Biochemist: The target is 12738_t:CDS:1 from Ambispora, possibly just one domain of it.

Target sequence: MSDKTYNVLYKPDTPSSVIDKHEADFKAQGAKVVRNKLYKGLMVTMPEANFTVFSAQKDPHIDTIEADGEVKTQ

Starting nanobody, numbered sequentially along the chain: QVQLQESGGGLVQAGGSLRLSCAASGNTSSINVMGWYRQAPGKEREFVAGIADDDTLYADSVKGRFTISRDNAKNTVYLQMNSLKPEDTAVYYCAAILRGRLILYWGQGTQVTVSS

Predicted starting complex, target first:
């Protein structure tokens, strides 16, 4: 079992109520959620989120969702 | 307030095919995405396939063998499983997420057993 971390970026004009609902929904599924204060975003850590991410990608308020990938620093 | 009912599970020989169905009832107009998960004994539940509007998504382990489709008139999704292997043996669960929320709704599951 391994958790994955996803970075959810919202469009700048997204009402905070939308982000509040998404944060609550992720937490209800057992996710660890950190809300970004500098821009509208959520950092979500949970196991197996493929389907939830698939659904979130259809939300008109979400700009991008990226999984933390391998980043090689050279 | 949506209910999901799977059907079509059973016993099949390796190399065979099986078609699963998931019928949605209740507040079906609010369904955003539907899909399939599976759980083998002693293993974690894993994603299999999902469908939303024109888009589909497949787990790598089933690409090319499984096809998800949807009949919007019946609020039903299908999983066509071809070239079945013993490792596909699992309980298959239908799943849905409603618009505006990100909470998964689950069906009761249907057993698929692939014998060698």
């Amino acid at each position: 079992m391994s958790d994955k971390t996803y970075n959810v970026l919202y469009k700048p004009d997204t009402p905070s109520s939308v982000i509040d609902k998404h944060e609550a929904d992720f937490k209800a599924q057992g996710a660890k959620v950190v809300r970004n204060k500098l821009y509208k975003g959520l950092m979500v850590t949970m196991p197996e989120a493929n389907f939830t991410v698939f659904s979130a990608q259809k939300d008109p308020h979400i700009d991008t969702i990226e999984a933390d990938g391998e980043v090689k620093t050279q | 307030q949506v209910q999901l009912q799977e059907s079509g599970g059973g016993l099949v020989q390796a190399g065979g095919s099986l078609r699963l169905s998931c019928a949605a009832s209740g507040n079906t107009s609010s369904i955003n995405v539907m899909g399939w998960y599976r759980q083998a004994p002693g293993k974690e539940r894993e994603f299999v396939a999902g469908i939303a509007d024109d888009d589909t998504l497949y787990a790598d382990s089933v690409k090319g063998r499984f096809t998800i489709s949807r009949d919007n008139a019946k609020n039903t999704v299908y999983l066509q499983m071809n070239s079945l292997k013993p490792e596909d043996t699992a309980v298959y669960y239908c799943a849905a997420i409603l618009r505006g929320r990100l909470i998964l709704y689950w069906g009761q599951g249907t057993q698929v057993t692939v014998s060698s």

Structural biologist: Every structure and every verdict on binding here comes from computation, not measurement.

Biochemist: What does V33I do to the starting nanobody?

Structural biologist: It is expected to reduce affinity. V33, in CDR1, sits against the target's F51, F54 and S55, whereas the isoleucine variant has no reliable predicted binding mode. Since the substitution adds only a methylene, the space here may already be filled. The starting design remains the current lead.

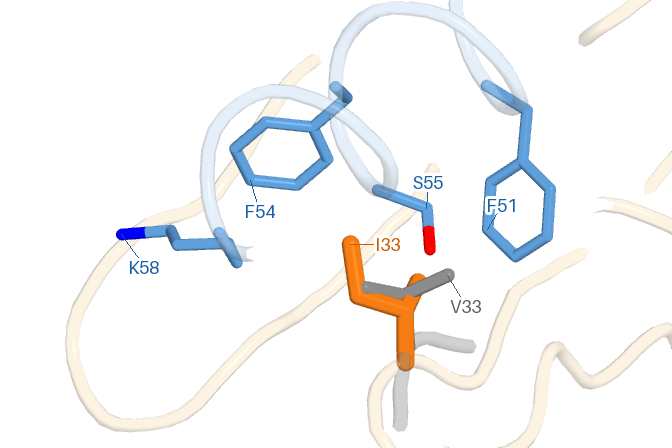
V33I beside target F51, F54, S55 and K58, with the old side chain gray, the new one orange and target residues blue. The close-ups each come from a single predicted structure, whose polar contacts are dashed; the description keeps to bonds found in a majority of the models.

Biochemist: And I51Y + R101K?

Structural biologist: The modelled interface deteriorates. I51 in CDR2 only grazes the target's F54, while R101 in CDR3 forms a salt bridge with its D25. Lysine keeps the charge but has different reach and hydrogen-bonding geometry, and tyrosine adds bulk. With no dependable placement for the variant, either could be responsible.

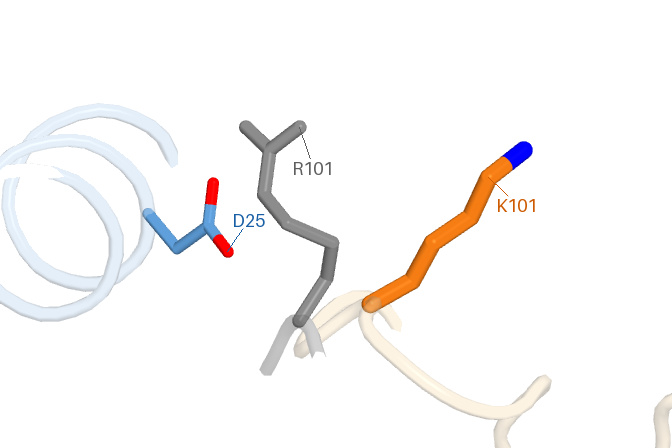
R101K with target D25.

Biochemist: How does D55N + A96V + G100L fare?

Structural biologist: It is computed to be unfavorable. D55 in CDR2 lies against the target's F54 and pairs with its K58, and asparagine lacks the charge for that salt bridge. The CDR3 substitutions enlarge residues that just brush target F51 and H22, respectively. The variant's position is uncertain, so these effects cannot be separated.

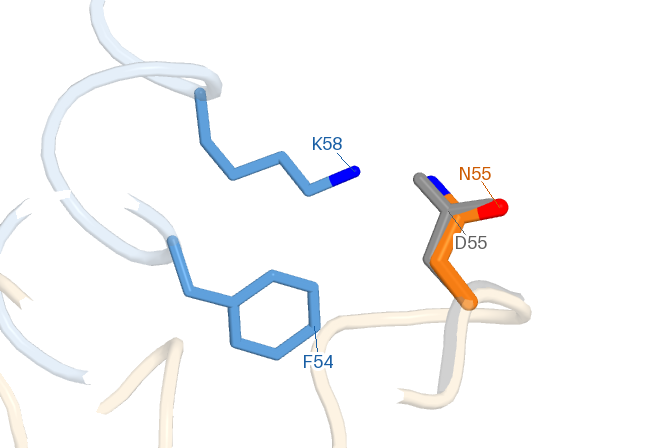
D55N near target F54 and K58, with the variant laid onto the earlier pose.

Biochemist: What about V33Y + D55F?

Structural biologist: This pair is expected to reduce affinity, and no convincing complex emerges. Tyrosine may crowd the space that valine occupies beside target F51, F54 and S55, while phenylalanine cannot replace aspartate as a charged partner for target K58.

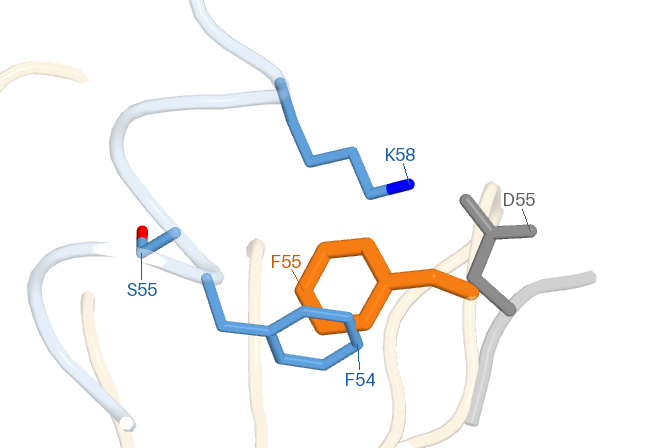
D55F near target F54, S55 and K58, superimposed on the earlier pose.

Biochemist: What happens with L102S + L104D?

Structural biologist: The modelled interface deteriorates. Both leucines are in CDR3: L102 nestles among the target's H22, F26, T52, S55 and A56, and L104 covers its F51. The variant cannot be placed reliably, plausibly because serine leaves that hollow underfilled and aspartate brings a charge to an aromatic surface.

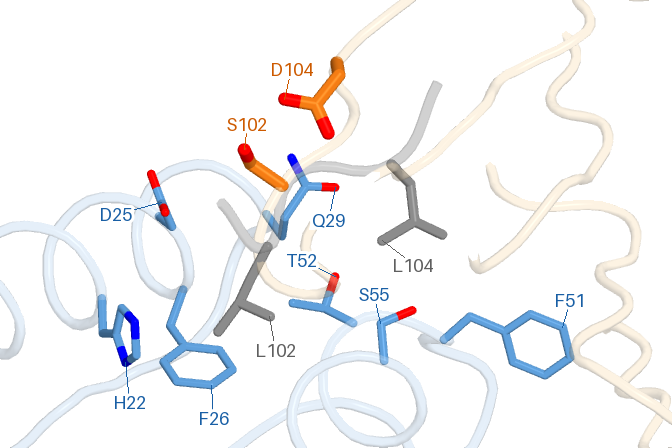
L102S + L104D with target H22, D25, F26, Q29, F51, T52 and S55.

Biochemist: What is the result of G50N?

Structural biologist: It is computed to be unfavorable, with no trustworthy pose. The binder's G50, in CDR2, makes only glancing contact with target F51 and F54. Having no side chain may be its contribution, leaving room for those rings where an amide would intrude.

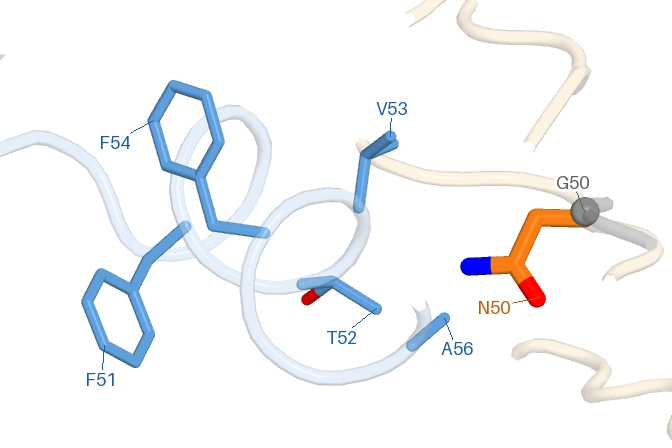
G50N with target F51, F54 and neighboring residues.

Biochemist: And N32Y?

Structural biologist: It is expected to reduce affinity. N32 in CDR1 hydrogen-bonds to both the backbone and the side chain of target S55. The variant has no well-defined binding mode, which suggests that a long aromatic side chain cannot stand in for the compact amide.

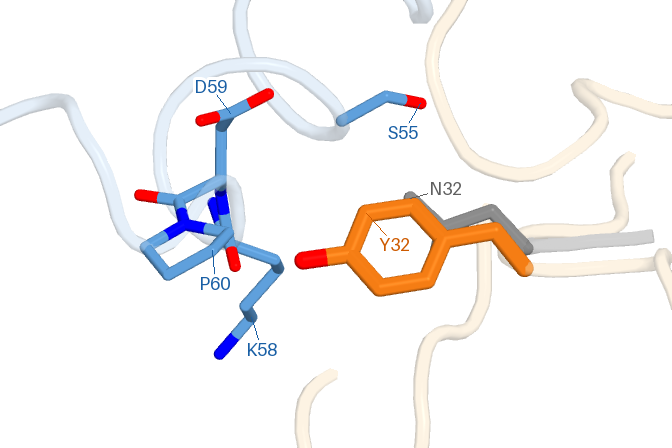
N32Y with target S55, K58, D59 and P60.

Biochemist: How about D55Q + L57S?

Structural biologist: The modelled interface deteriorates, leaving the complex uncertain. Both CDR2 residues originally rest against target F54. Glutamine gives up the charge that pairs with target K58, and serine offers the ring little hydrophobic surface, so either loss could matter.

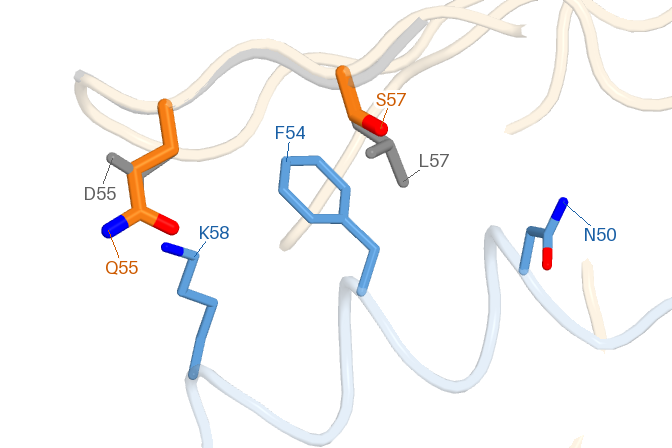
D55Q + L57S near target N50, F54 and K58, overlaid on the earlier pose.

Biochemist: What comes of I51W + I97L?

Structural biologist: The combination is computed to be unfavorable. I97 in CDR3 contacts the target's F51, T52 and S55, and leucine keeps its size and hydrophobicity. Tryptophan is a bigger departure, at a position that scarcely reaches target F54. It might disturb CDR2, but without a credible pose that remains a guess.

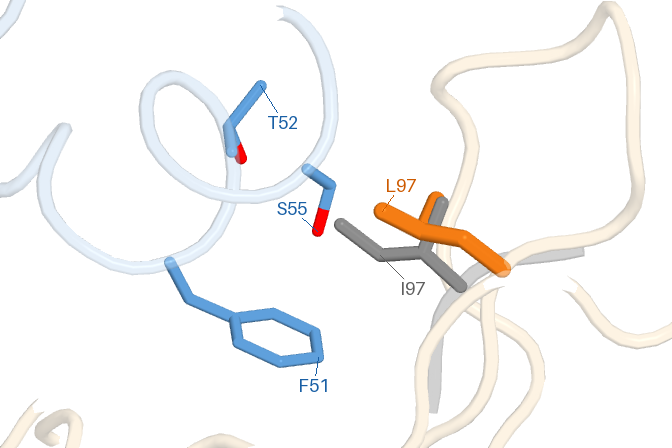
I97L with target F51, T52 and S55.

Biochemist: And I97K + G100E?

Structural biologist: The modelled interface deteriorates, and the nanobody finds no clear placement. Lysine brings a charge to a position that lies against target F51. Glutamate replaces a glycine at the fringe of target H22 and may restrict how CDR3 bends.

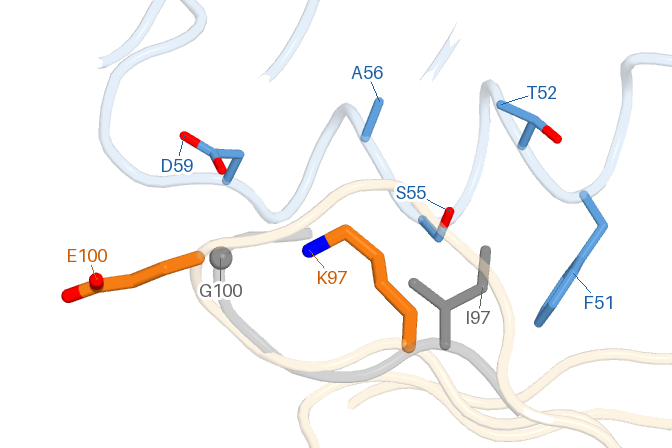
I97K + G100E with target F51, T52, S55, A56 and D59.

Biochemist: What does L57N + I97M + L104Y give?

Structural biologist: Affinity is expected to fall. All three replace branched aliphatic residues that touch the target's rings, L57 at F54 and the others at F51. Asparagine is polar, methionine more flexible and tyrosine bulkier, but the predicted complex is too uncertain to single one out.

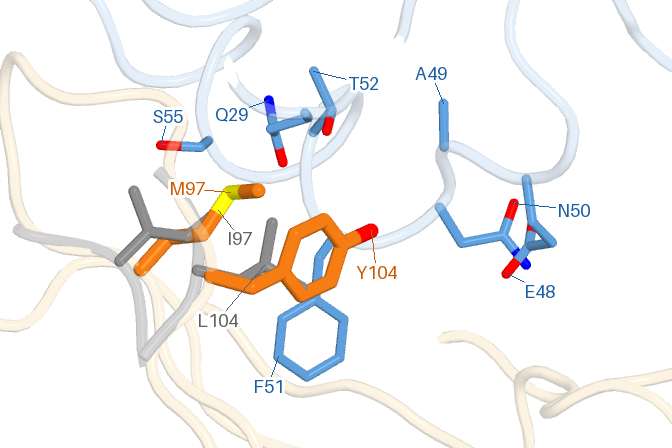
I97M + L104Y with target F51 and surrounding residues, including Q29, T52 and S55.

Biochemist: How does M34N + G50D + I97G turn out?

Structural biologist: It is computed to be unfavorable and yields no reliable pose. Glycine removes the side chain that meets target F51, T52 and S55, and aspartate adds charge close to target F51 and F54. M34 in CDR1 hardly contacts the target but usually faces a nanobody's core, so asparagine might unsettle the fold. The starting design is still the current lead.

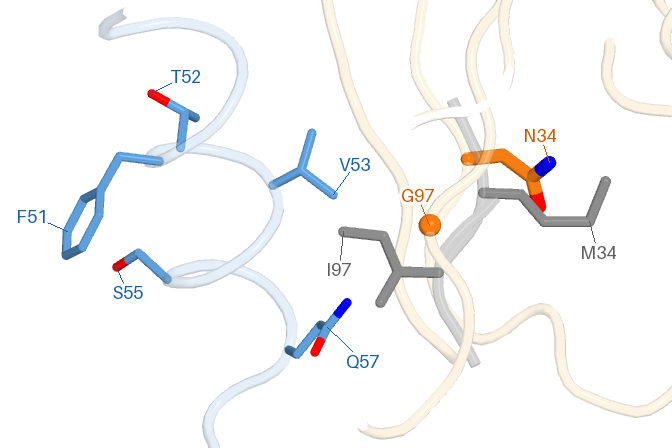
I97G + M34N with target F51, T52, V53, S55 and Q57.

Biochemist: What about A52G + L57I + I97L?

Structural biologist: The modelled interface improves, and this becomes the current lead. In CDR2, glycine largely gives up alanine's contact with target F54 and K58, while I57 keeps target F54 and adds N50. L97 meets the same residues as isoleucine did.

Elsewhere, the binder's V33 reaches target K58, D55 keeps its salt bridge but packs less against that lysine, and framework E44 loses target M1. The surfaces may settle together better, though no single substitution can be credited. Leucine at 97 is evidently tolerated, which casts more suspicion on I51W in the earlier pair.

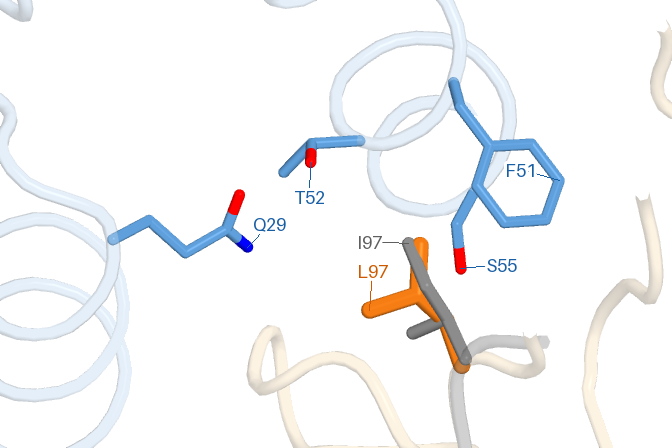
I97L with target Q29, F51, T52 and S55.

Biochemist: From there, what does D55G + L97I do?

Structural biologist: It is expected to reduce affinity sharply, and the pose becomes unreliable. Isoleucine at 97 already fitted against target F51, T52 and S55 in the starting design. The likelier cause is therefore glycine, which removes both the salt bridge to target K58 and the contact with F54. The current lead stands.

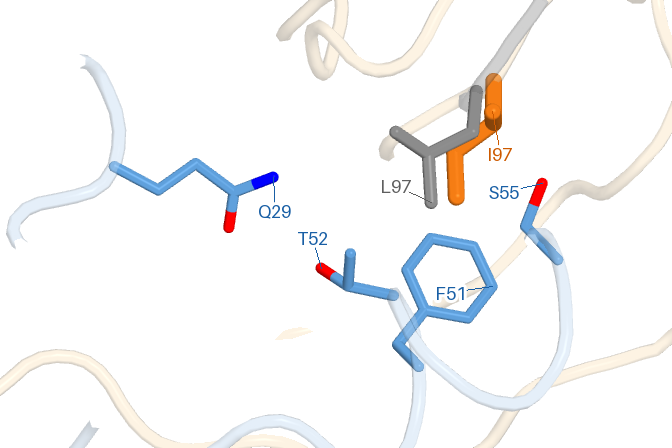
L97I near target Q29, F51, T52 and S55, with the variant laid onto the earlier pose.

Biochemist: And I57L + L104I?

Structural biologist: This is computed to be favorable and is carried forward as the current lead. The restored L57 touches target N50 and F54, just as isoleucine did. I104 keeps target F51 but lets go of Q29, and the binder's A95 regains contact with F51. The fit around that ring may be better, although such modest contact changes do not fully explain the gain.

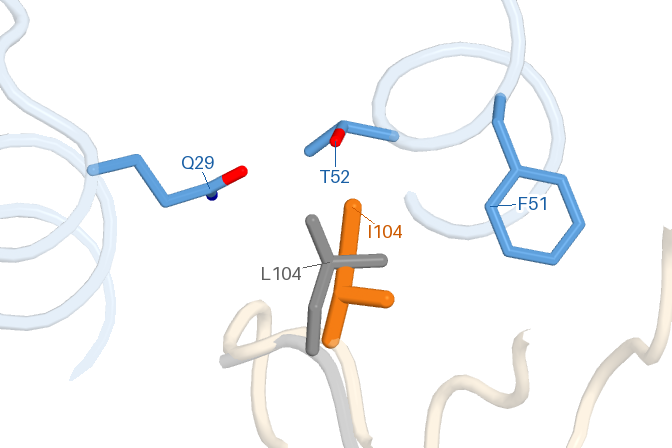
L104I with target Q29, F51 and T52.

Biochemist: What is the effect of L102F?

Structural biologist: It is expected to enhance affinity greatly, making this variant the current lead. Phenylalanine retains leucine's contacts with target H22, F26, T52 and A56, along with the backbone hydrogen bonds to D25 and Q29, and also reaches the target's S55 and I62. Here the gain belongs to one substitution. The larger ring probably fills a partly aromatic hollow that leucine leaves incompletely occupied.

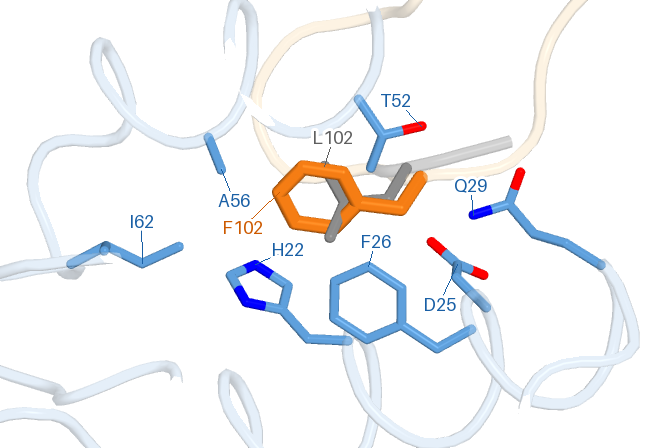
L102F with target H22, D25, F26, Q29, T52, A56 and I62.

Biochemist: How does G52S + L57R compare?

Structural biologist: The modelled interface deteriorates markedly, so the current lead is kept. Serine makes closer contact with target F54 and K58, while the binder's V33 loses K58. Arginine keeps target F54 and hydrogen-bonds to the target's Q57, but loses its N50. New contacts need not mean a better fit: serine may displace the lysine, or arginine's charge may be unwelcome near it.

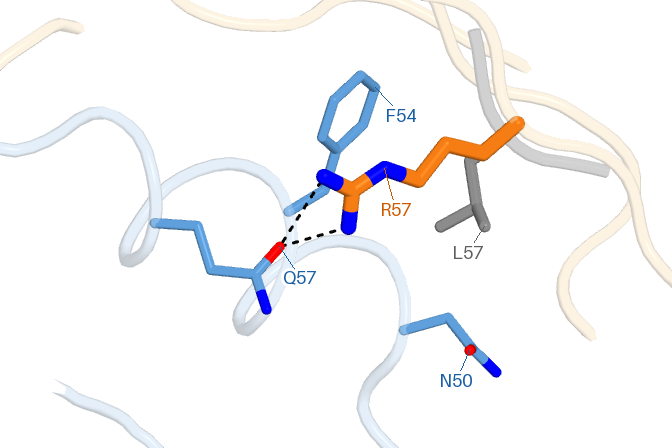
L57R with target N50, F54 and Q57.

Biochemist: And D55F by itself?

Structural biologist: It is computed to be strongly unfavorable and is not kept. The salt bridge to target K58 and the contact with F54 disappear, and the new ring meets target A56 as the nanobody shifts. The binder's N32 trades its hydrogen bonds to target S55 for one to Q57, and V33 loses target F51. New contacts from framework E44 and F47 to target M1 and V53 do not compensate. The aspartate appears to help hold the whole interface in register.

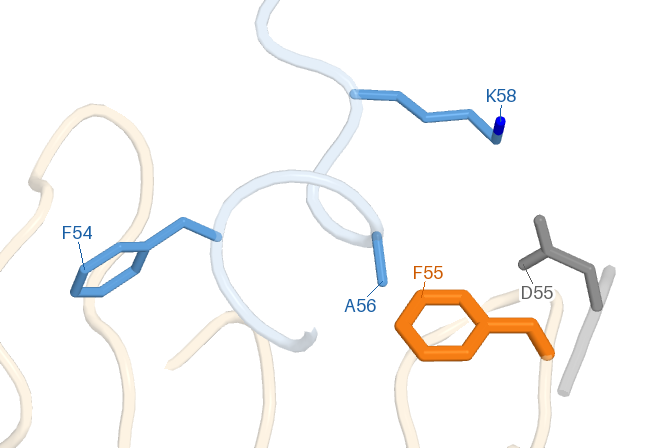
D55F with target F54, A56 and K58.

Biochemist: Which design comes out best overall?

Structural biologist: The one carrying A52G + I97L + L102F + L104I. Its interface is confidently modelled, and its predicted affinity is far better than that of the start.

Final sequence: QVQLQESGGGLVQAGGSLRLSCAASGNTSSINVMGWYRQAPGKEREFVAGIGDDDTLYADSVKGRFTISRDNAKNTVYLQMNSLKPEDTAVYYCAALLRGRFIIYWGQGTQVTVSS

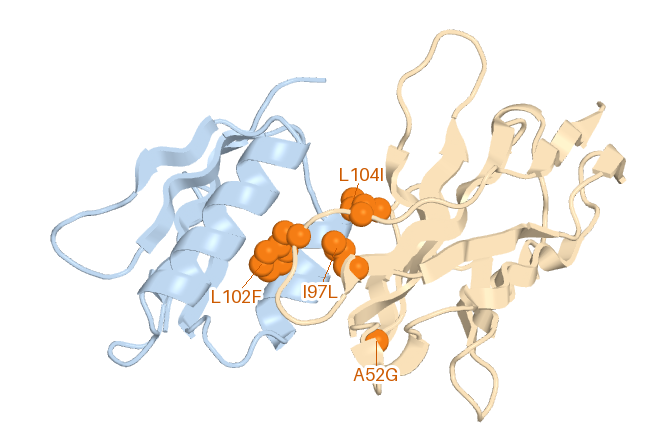
The whole final complex, with the target pale blue, the binder pale orange and side chains that differ from the start as orange spheres.

Biochemist: So what does this target want from a binder?

Structural biologist: The predictions favor close hydrophobic cover for its exposed F51 and F54. The binder's V33, A95, L97 and I104 surround F51 together with framework Y37 and F47, while V33 and L57 cover F54. The clearest gain comes from an aromatic side chain at binder position 102, in the hollow lined by target H22, F26, A56 and I62.

Around that core, they favor short polar partners, N32 for target S55 and the acidic D55 for target K58, and they retain R101 opposite target D25. On the binder, they argue against extra bulk at 32, 33 and 50, and against losing the charge at 55. Large aromatics at 51, side chains at 52, and polar or charged residues at 57, 97, 102 and 104 also look unpromising, though that evidence comes only from combined substitutions.